The target was an ANR family transcriptional regulator from Aeromonas enteropelogenes.

Target sequence: MNFSKKVNPNGYRALSDRAVKLERNGEYSAASDMWQRAQLVAKDIRNREWARARKVWCRNKANKVLAADMQAQSQAAPRGCK

Starting nanobody, numbered sequentially rather than by an antibody scheme: QVQLVESGGGLVQAGGSLRLSCAASGSISNLFFMGWYRQAPGKERELVAAIGDDGDSPYYADSVKGRFTISRDNAKNTVYLQMNSLKPEDTAVYYCAANDGTGVADYWGQGTQVTVSS

Predicted starting complex, target first:
């Protein structure tokens, strides 16, 4: 049984699949980083542009989550210091 | 198996408008990211616009920002590209593309010709 050579774990399809899984888990910052990695290895311009668009989308989603967390943190416990 | 069928292409004068539709059909109902590519003769296929399944934060190429609007109707598994203020350089075959949310399958339509005359 030989499955290992069917998938290049650093290839575009492997990275884009991992990015989609991260999105579905709500891990948008990690997904955005994964789309950036996919963009960098894409040899086909259509895939490169697809990954760039998806990376931006994930970054915007991650920023929305971060802003909501910081607002909740500042309301629940005023920040003292380091 | 997923099939993408484009419609709405045609001939239009510069400054005019066209609306492209791409209907998805088949056994896969969860298309998570859909978009439009175009290819002019002798050029590489370029991504024009893309939209996620939530319809939020669509992507546009710089050359079409402010003129093109992408939208989708998830109940119909259909994505639309409203093209306004068309220019001769928009002349191309426009292809619908999608992945099914696992990132492993690329689906492409047959393409629809858009011709903008000056």

All structures and outcomes described here were computed, and none rests on a binding measurement.

## Design 1: positions 35 and 104

The first design had phenylalanine in place of the nanobody's Gly35, in CDR1, and threonine in place of Val104, in CDR3. Predicted affinity fell. Neither this design nor the starting nanobody could be placed on the target with confidence, so contacts offered no explanation. The starting sequence was kept.

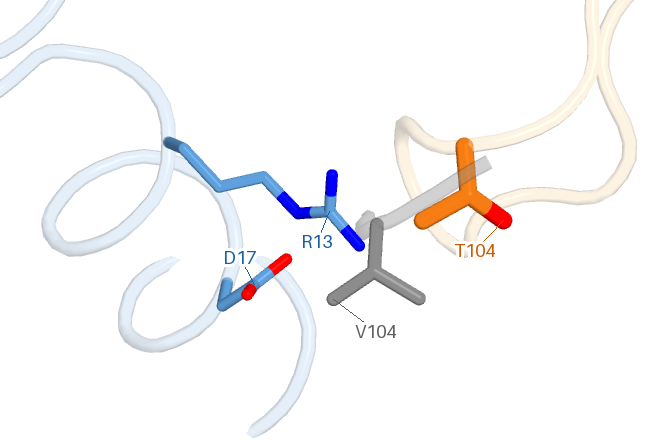
Threonine in place of Val104, with target Arg13 and Asp17; close-ups show the old side chain in gray, the new in orange and target residues in blue. Dashes in these pictures mark polar contacts in a single prediction; the text counts only contacts that most of the models share.

## Design 2: three CDR3 positions

Proline in place of Asn99, serine in place of Thr102 and isoleucine in place of Ala105 made a far better predicted binder. A well-defined complex now emerged. Pro99 and Ile105 both rested against target Trp50, whose broad indole ring suits nonpolar partners. The Ile105 backbone also hydrogen-bonded to target Asn47, and Ser102 to target Asp17. No single mutation could be credited, and all three were carried forward in the best design so far.

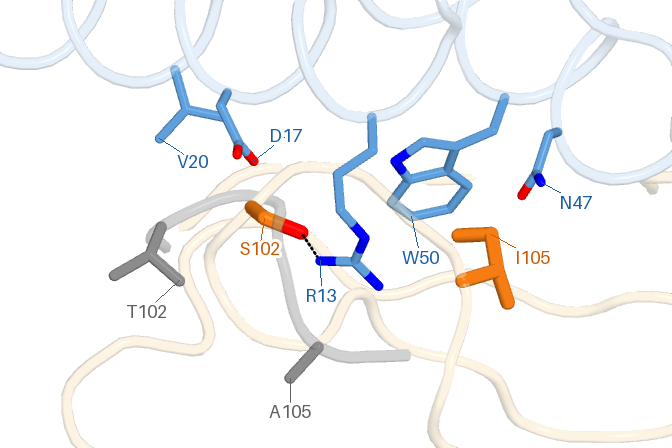
Serine in place of Thr102 and isoleucine in place of Ala105, with target Asp17, Asn47 and Trp50.

## Design 3: position 105

With proline in place of Ile105, predicted affinity held about steady. Proline still covered target Trp50, but the backbone hydrogen bond to target Asn47 disappeared, while other contacts were gained and lost around the interface. Nonpolar contact with the ring may have mattered more than that bond. Isoleucine stayed.

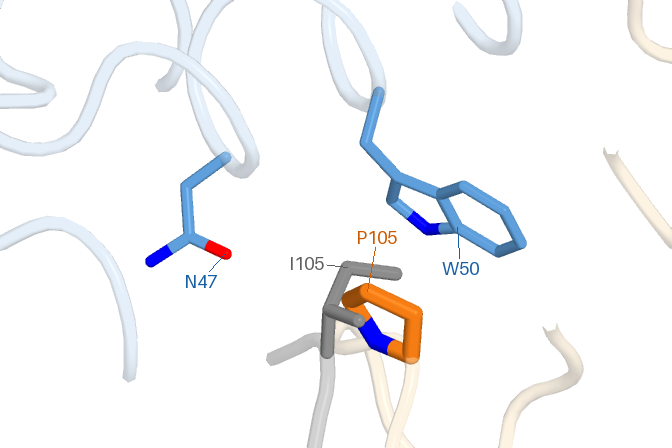
Proline in place of Ile105, with target Asn47 and Trp50.

## Design 4: position 102

Alanine in place of Ser102 gave a poorer predicted binder. Serine had hydrogen-bonded to target Asp17, whereas alanine, lacking the hydroxyl, only grazed that residue and target Val20. The nanobody's Ala50 also lost contact with target Trp50. The missing polar bond was a likely cause, and serine was retained.

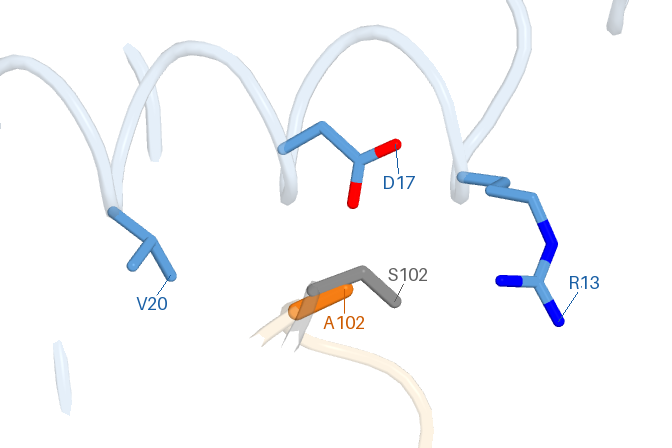
Alanine in place of Ser102, with target Arg13, Asp17 and Val20.

## Design 5: position 35

When tyrosine stood in place of Gly35, predicted affinity fell sharply. Glycine had lain just within reach of target Trp50, and with tyrosine no reliable complex was found. There was probably too little room for a ring here, as the phenylalanine of design 1 had hinted. Glycine remained.

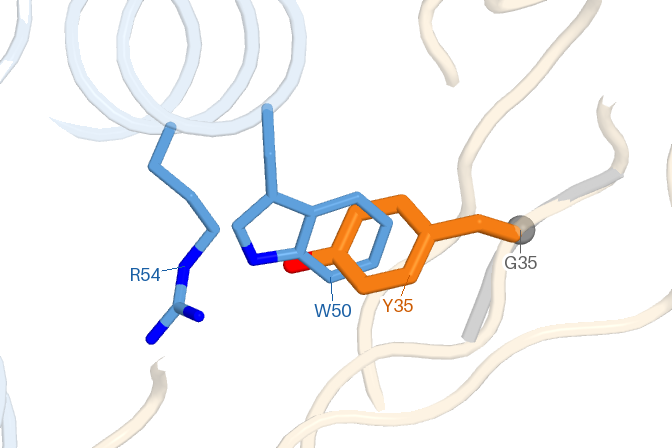
Tyrosine in place of Gly35, laid onto the earlier design's pose, with target Trp50 and Arg54.

## Design 6: positions 57 and 104

Aspartate in place of Ser57, in CDR2, and glycine in place of Val104 raised predicted affinity. Serine had only skirted target Trp57, Asn60 and Lys64. Aspartate lay against Asn60 and formed a salt bridge with the positively charged Lys64. Glycine gave up valine's packing on target Tyr12 and Arg13, but the nanobody's Phe33 gained contact with target Ala53, and its Asp54 with target Trp57. The charge pair plausibly helped, although the mutations were not tested apart. This became the best design so far.

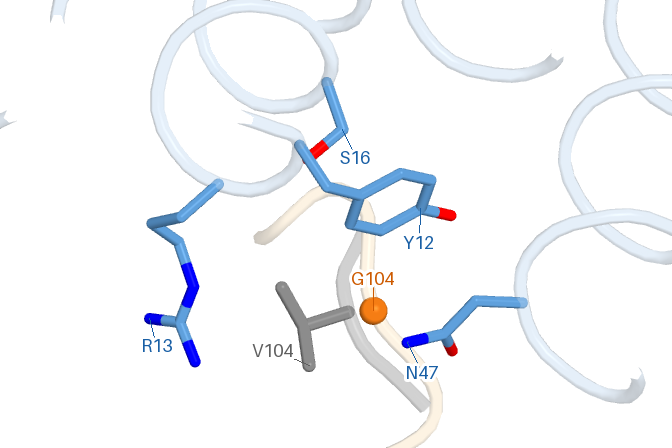
Glycine in place of Val104, with target Tyr12, Arg13 and Ser16.

## Design 7: positions 59 and 104

This design carried lysine in place of Tyr59, in CDR2, and threonine in place of Gly104. It was a much poorer predicted binder. Tyrosine had packed on target Ala53 and hydrogen-bonded to target Arg52. Lysine reached target Ala53 and Val56 but lost the bond, and its positive charge may have been unwelcome near the arginine. Thr104 added contact with target Arg13. Either mutation could have been responsible, and neither was kept.

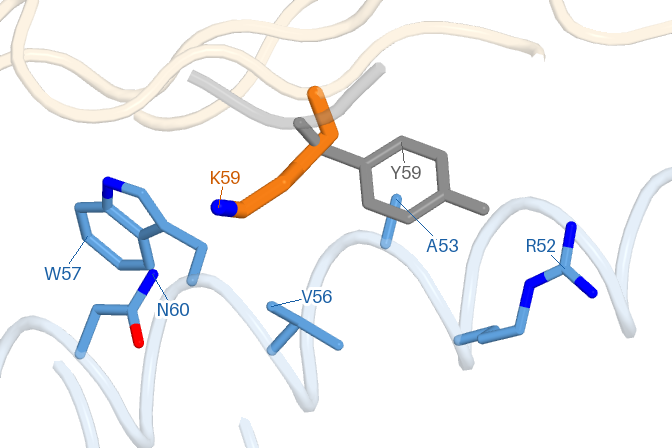
Lysine in place of Tyr59, with target Arg52, Ala53 and Val56.

## Design 8: positions 35, 97 and 105

Predicted affinity dropped steeply with serine in place of Gly35, arginine in place of Ala97 and valine in place of Ile105. All three original residues had bordered target Trp50, the first two lightly and isoleucine closely. The variant had no dependable docking position. Enlarging two small residues may have crowded the ring, but the individual effects were unresolved, and all three mutations were discarded.

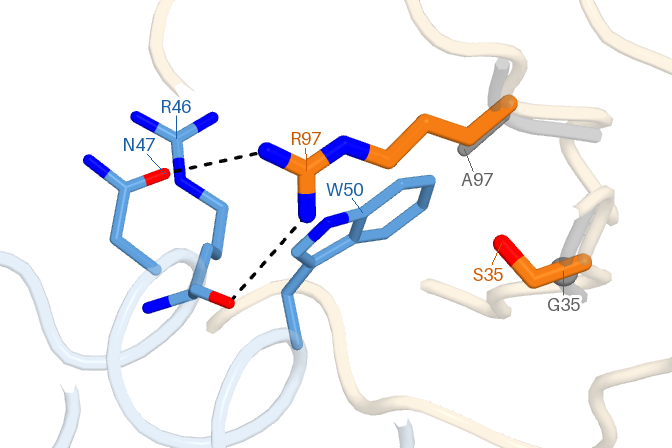
Arginine in place of Ala97 and serine in place of Gly35, with target Arg46, Asn47 and Trp50.

## Design 9: position 56

Serine in place of Asp56, in CDR2, left predicted affinity essentially unchanged. A salt bridge to target Lys64 gave way to a backbone hydrogen bond with target Trp57, and the nanobody's Asp54 lost its contacts with that tryptophan. The bridge may have been dispensable because the nanobody's Asp57 could pair with the same lysine. Asp56 was left in place.

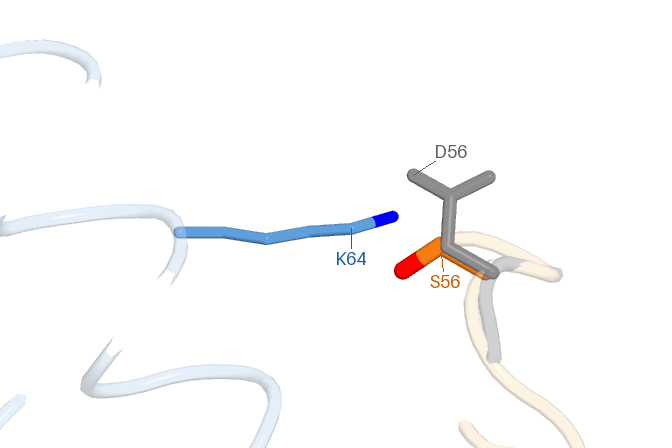
Serine in place of Asp56, with target Lys64.

## Design 10: position 59

Isoleucine in place of Tyr59 produced a better predicted binder. The hydrogen bond to target Arg52 was lost, as were the contacts of the nanobody's Asp54 with target Trp57. However, packing at position 59 spread from target Ala53 alone to Ala53, Val56 and Trp57. These form a nonpolar patch on one helix face, which a branched hydrocarbon apparently fitted better than tyrosine did. Ile59 joined the best design so far.

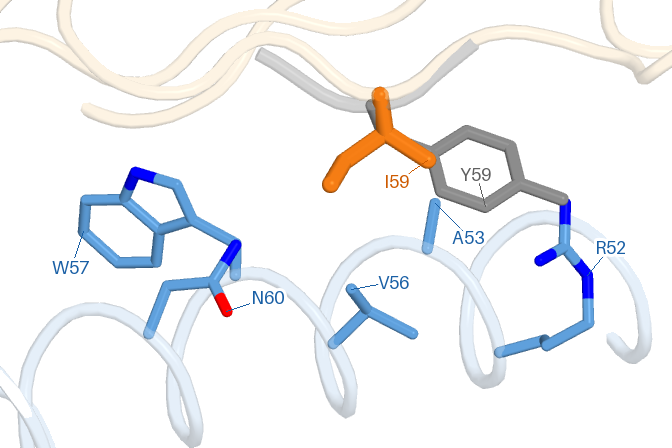
Isoleucine in place of Tyr59, with target Arg52, Ala53, Val56 and Trp57.

## Design 11: positions 30, 52 and 105

The next mutations were serine in place of Asn30 in CDR1, serine in place of Gly52 in CDR2 and arginine in place of Ile105. Predicted affinity declined. Position 30 still only brushed target Arg24, and Ser52 moved into contact with target Trp57. Arg105 found no stable partner, abandoning isoleucine's hold on target Trp50. The nanobody shifted, and its Gly103 lost backbone hydrogen bonds to target Asp17 and Trp50. These losses may have outweighed the gains, which included a salt bridge from its Asp56 to target Lys61. The design was set aside.

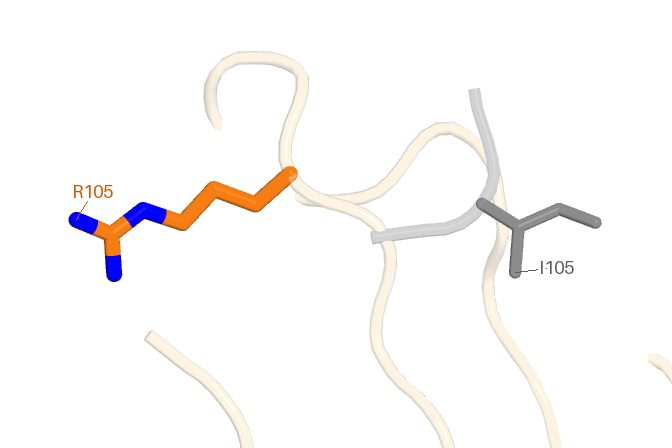
Arginine in place of Ile105, with the old binder laid onto the new pose and no target residue near enough to be drawn.

## Design 12: position 33

Leucine in place of Phe33, in CDR1, made a far poorer predicted binder. The phenyl ring had packed against target Trp50, Ala53, Arg54 and Trp57, and with leucine the binding position became uncertain. Since leucine is also nonpolar, the site seemed to need the size or flat shape of the ring. Phenylalanine was kept.

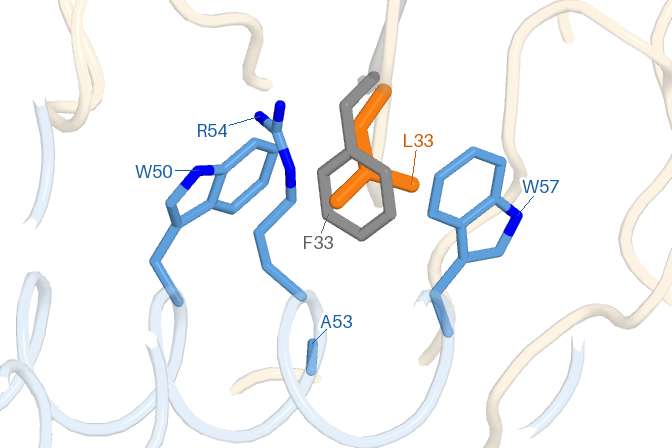
Leucine in place of Phe33, with target Trp50, Ala53, Arg54 and Trp57.

## Design 13: positions 30, 56 and 59

With threonine in place of Asn30, serine in place of Asp56 and methionine in place of Ile59, predicted affinity fell a long way. Thr30 lost the faint contact with target Arg24, and Ser56 made a hydrogen bond to target Lys64 instead of a salt bridge. Methionine touched target Ala53 and Val56 but no longer Trp57. New contacts elsewhere did not compensate. Because Ser56 alone had been neutral earlier, suspicion fell on the other two mutations or on the combination. None was adopted.

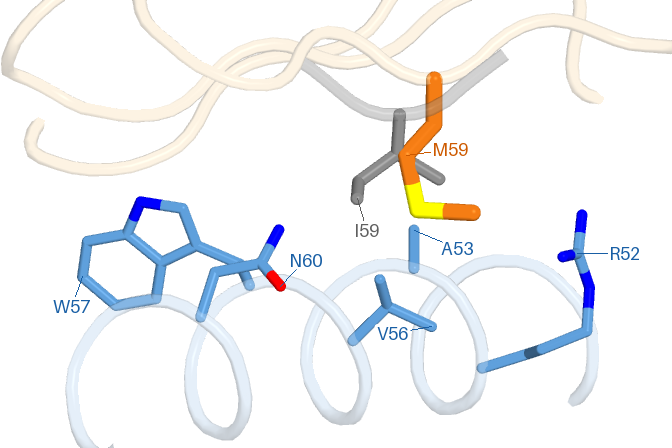
Methionine in place of Ile59, with target Ala53, Val56 and Trp57.

## Design 14: positions 52 and 105

Glutamine in place of Gly52, together with leucine in place of Ile105, lowered predicted affinity greatly. Glutamine pressed on target Trp57, which glycine had scarcely reached, and leucine packed on target Trp50 as isoleucine had. The nanobody's Gly103 lost its backbone hydrogen bond to that residue. These modest contact changes did not fully explain so large a fall, and both mutations were dropped.

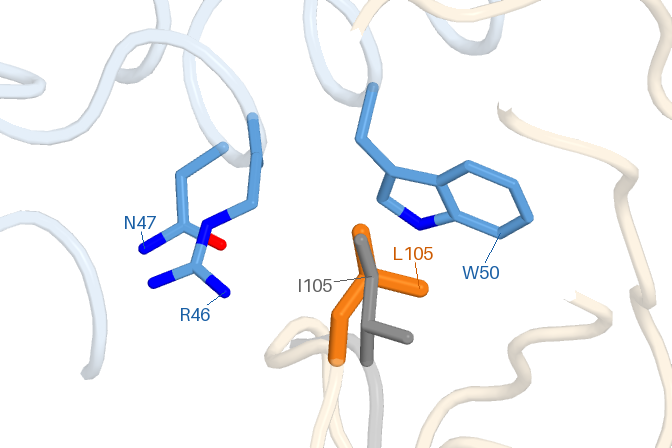
Leucine in place of Ile105, with target Arg46, Asn47 and Trp50.

## Design 15: position 103

A design with arginine in place of Gly103, in CDR3, was a much poorer predicted binder. Glycine had made backbone hydrogen bonds to target Asp17 and Trp50. Arginine kept the latter and formed a salt bridge with Asp17, but brought its charge close to target Arg13. Repulsion, or the loss of glycine's backbone freedom, may have cost more than the bridge supplied. Glycine stayed.

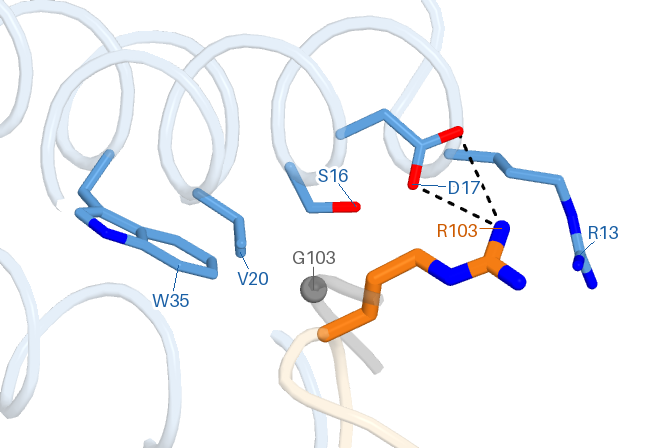
Arginine in place of Gly103, with target Arg13, Ser16 and Asp17.

## Design 16: positions 53 and 106

Predicted affinity rose with serine in place of Asp53, in CDR2, and glycine in place of Asp106, in CDR3. Position 53 only grazed target Trp57 before and after, and position 106 had no lasting target contact in either design. Instead, the CDR3 backbone changed partners: Ser102 gained hydrogen bonds to target Ser16 and Asp17, while Gly103 traded its bond to Asp17 for one to target Arg54. The benefit was probably indirect, perhaps through a better-seated loop. Both mutations entered the best design so far.

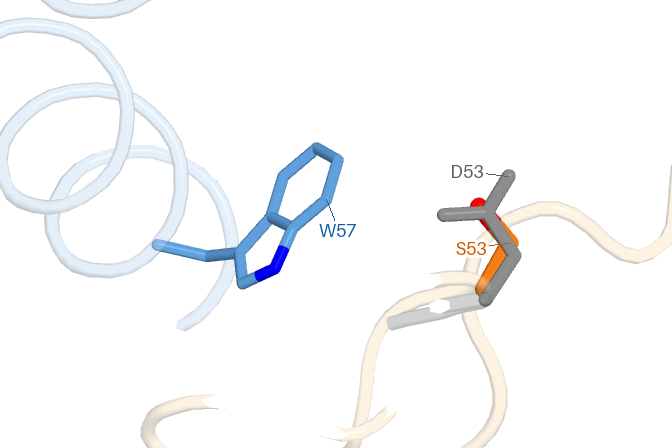
Serine in place of Asp53, with target Trp57.

## Design 17: positions 53 and 59

Phenylalanine in place of Ser53 and valine in place of Ile59 gave an about equally good predicted binder. Phenylalanine made fuller contact with target Trp57, and valine preserved isoleucine's packing on target Ala53, Val56 and Trp57. The branched side chains may have been interchangeable, or a small loss may have offset a small gain. Ser53 and Ile59 were retained.

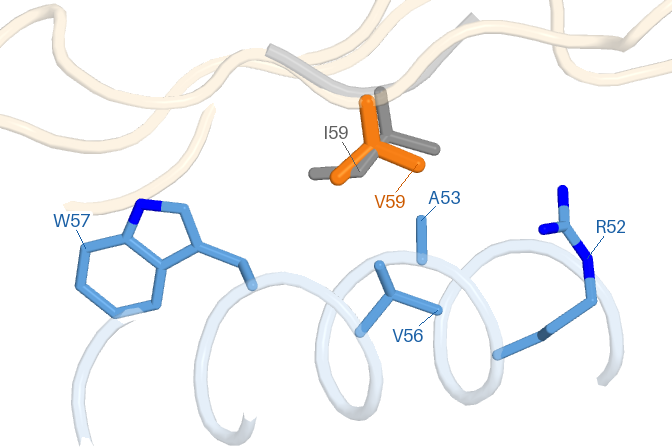
Valine in place of Ile59, with target Ala53, Val56 and Trp57.

## Design 18: position 33

Serine in place of Phe33 caused a large fall in predicted affinity. The ring's packing on target Trp50, Ala53, Arg54 and Trp57 gave way to a complex that could not be modelled reliably. As with leucine, a smaller, nonaromatic side chain seemed unable to fill this site, and phenylalanine remained.

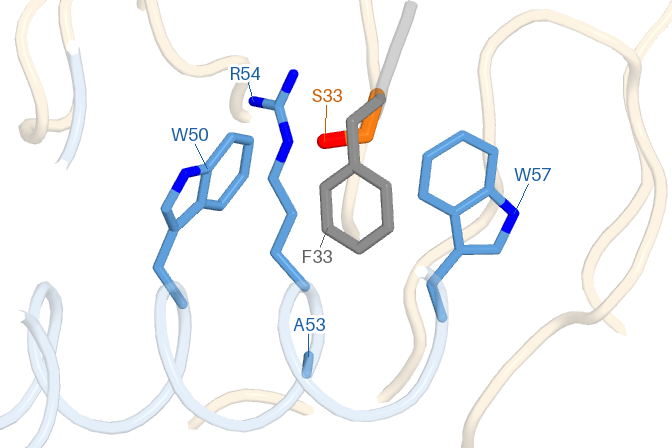
Serine in place of Phe33, laid onto the earlier design's pose, with target Trp50, Ala53, Arg54 and Trp57.

## The resulting nanobody

Design 16 was the best overall and a far better predicted binder than the start. It had acquired Ser53, Asp57, Ile59, Pro99, Ser102, Gly104, Ile105 and Gly106.

Final sequence: QVQLVESGGGLVQAGGSLRLSCAASGSISNLFFMGWYRQAPGKERELVAAIGSDGDDPIYADSVKGRFTISRDNAKNTVYLQMNSLKPEDTAVYYCAAPDGSGGIGYWGQGTQVTVSS

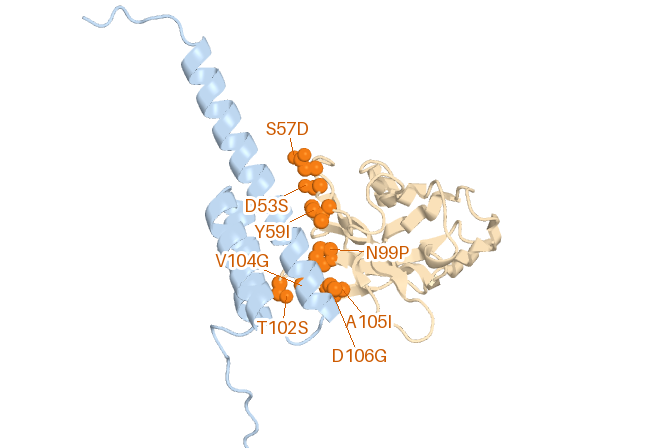
The whole final complex, with the target in pale blue, the nanobody in pale orange and side chains that differ from the start as orange spheres.

The predictions favored covering the target's helical face around Trp50 and Trp57 with closely fitting nonpolar side chains. On the nanobody, this meant an aromatic ring at 33, proline at 99, isoleucine or proline at 105, and a branched aliphatic residue at 59 for the patch beside target Val56. Framework residues Tyr37, Leu47 and Trp108 extended the interface over target Arg46 and Glu49, although they were never varied.

Around this core, the models favored serine at 102 and glycine at 103, whose backbones bonded to target Ser16, Asp17, Trp50 and Arg54. The nanobody's aspartates at 54, 56 and 57 met target Lys61 and Lys64, though Asp56 could be exchanged on its own without predicted cost.

The predictions argued against shrinking Phe33, putting bulk at Gly35 or placing arginine at 103. Designs with a larger residue at 52, or a positive charge at 59, 97 or 105, also fared worse, but those mutations were only tested in combination with others.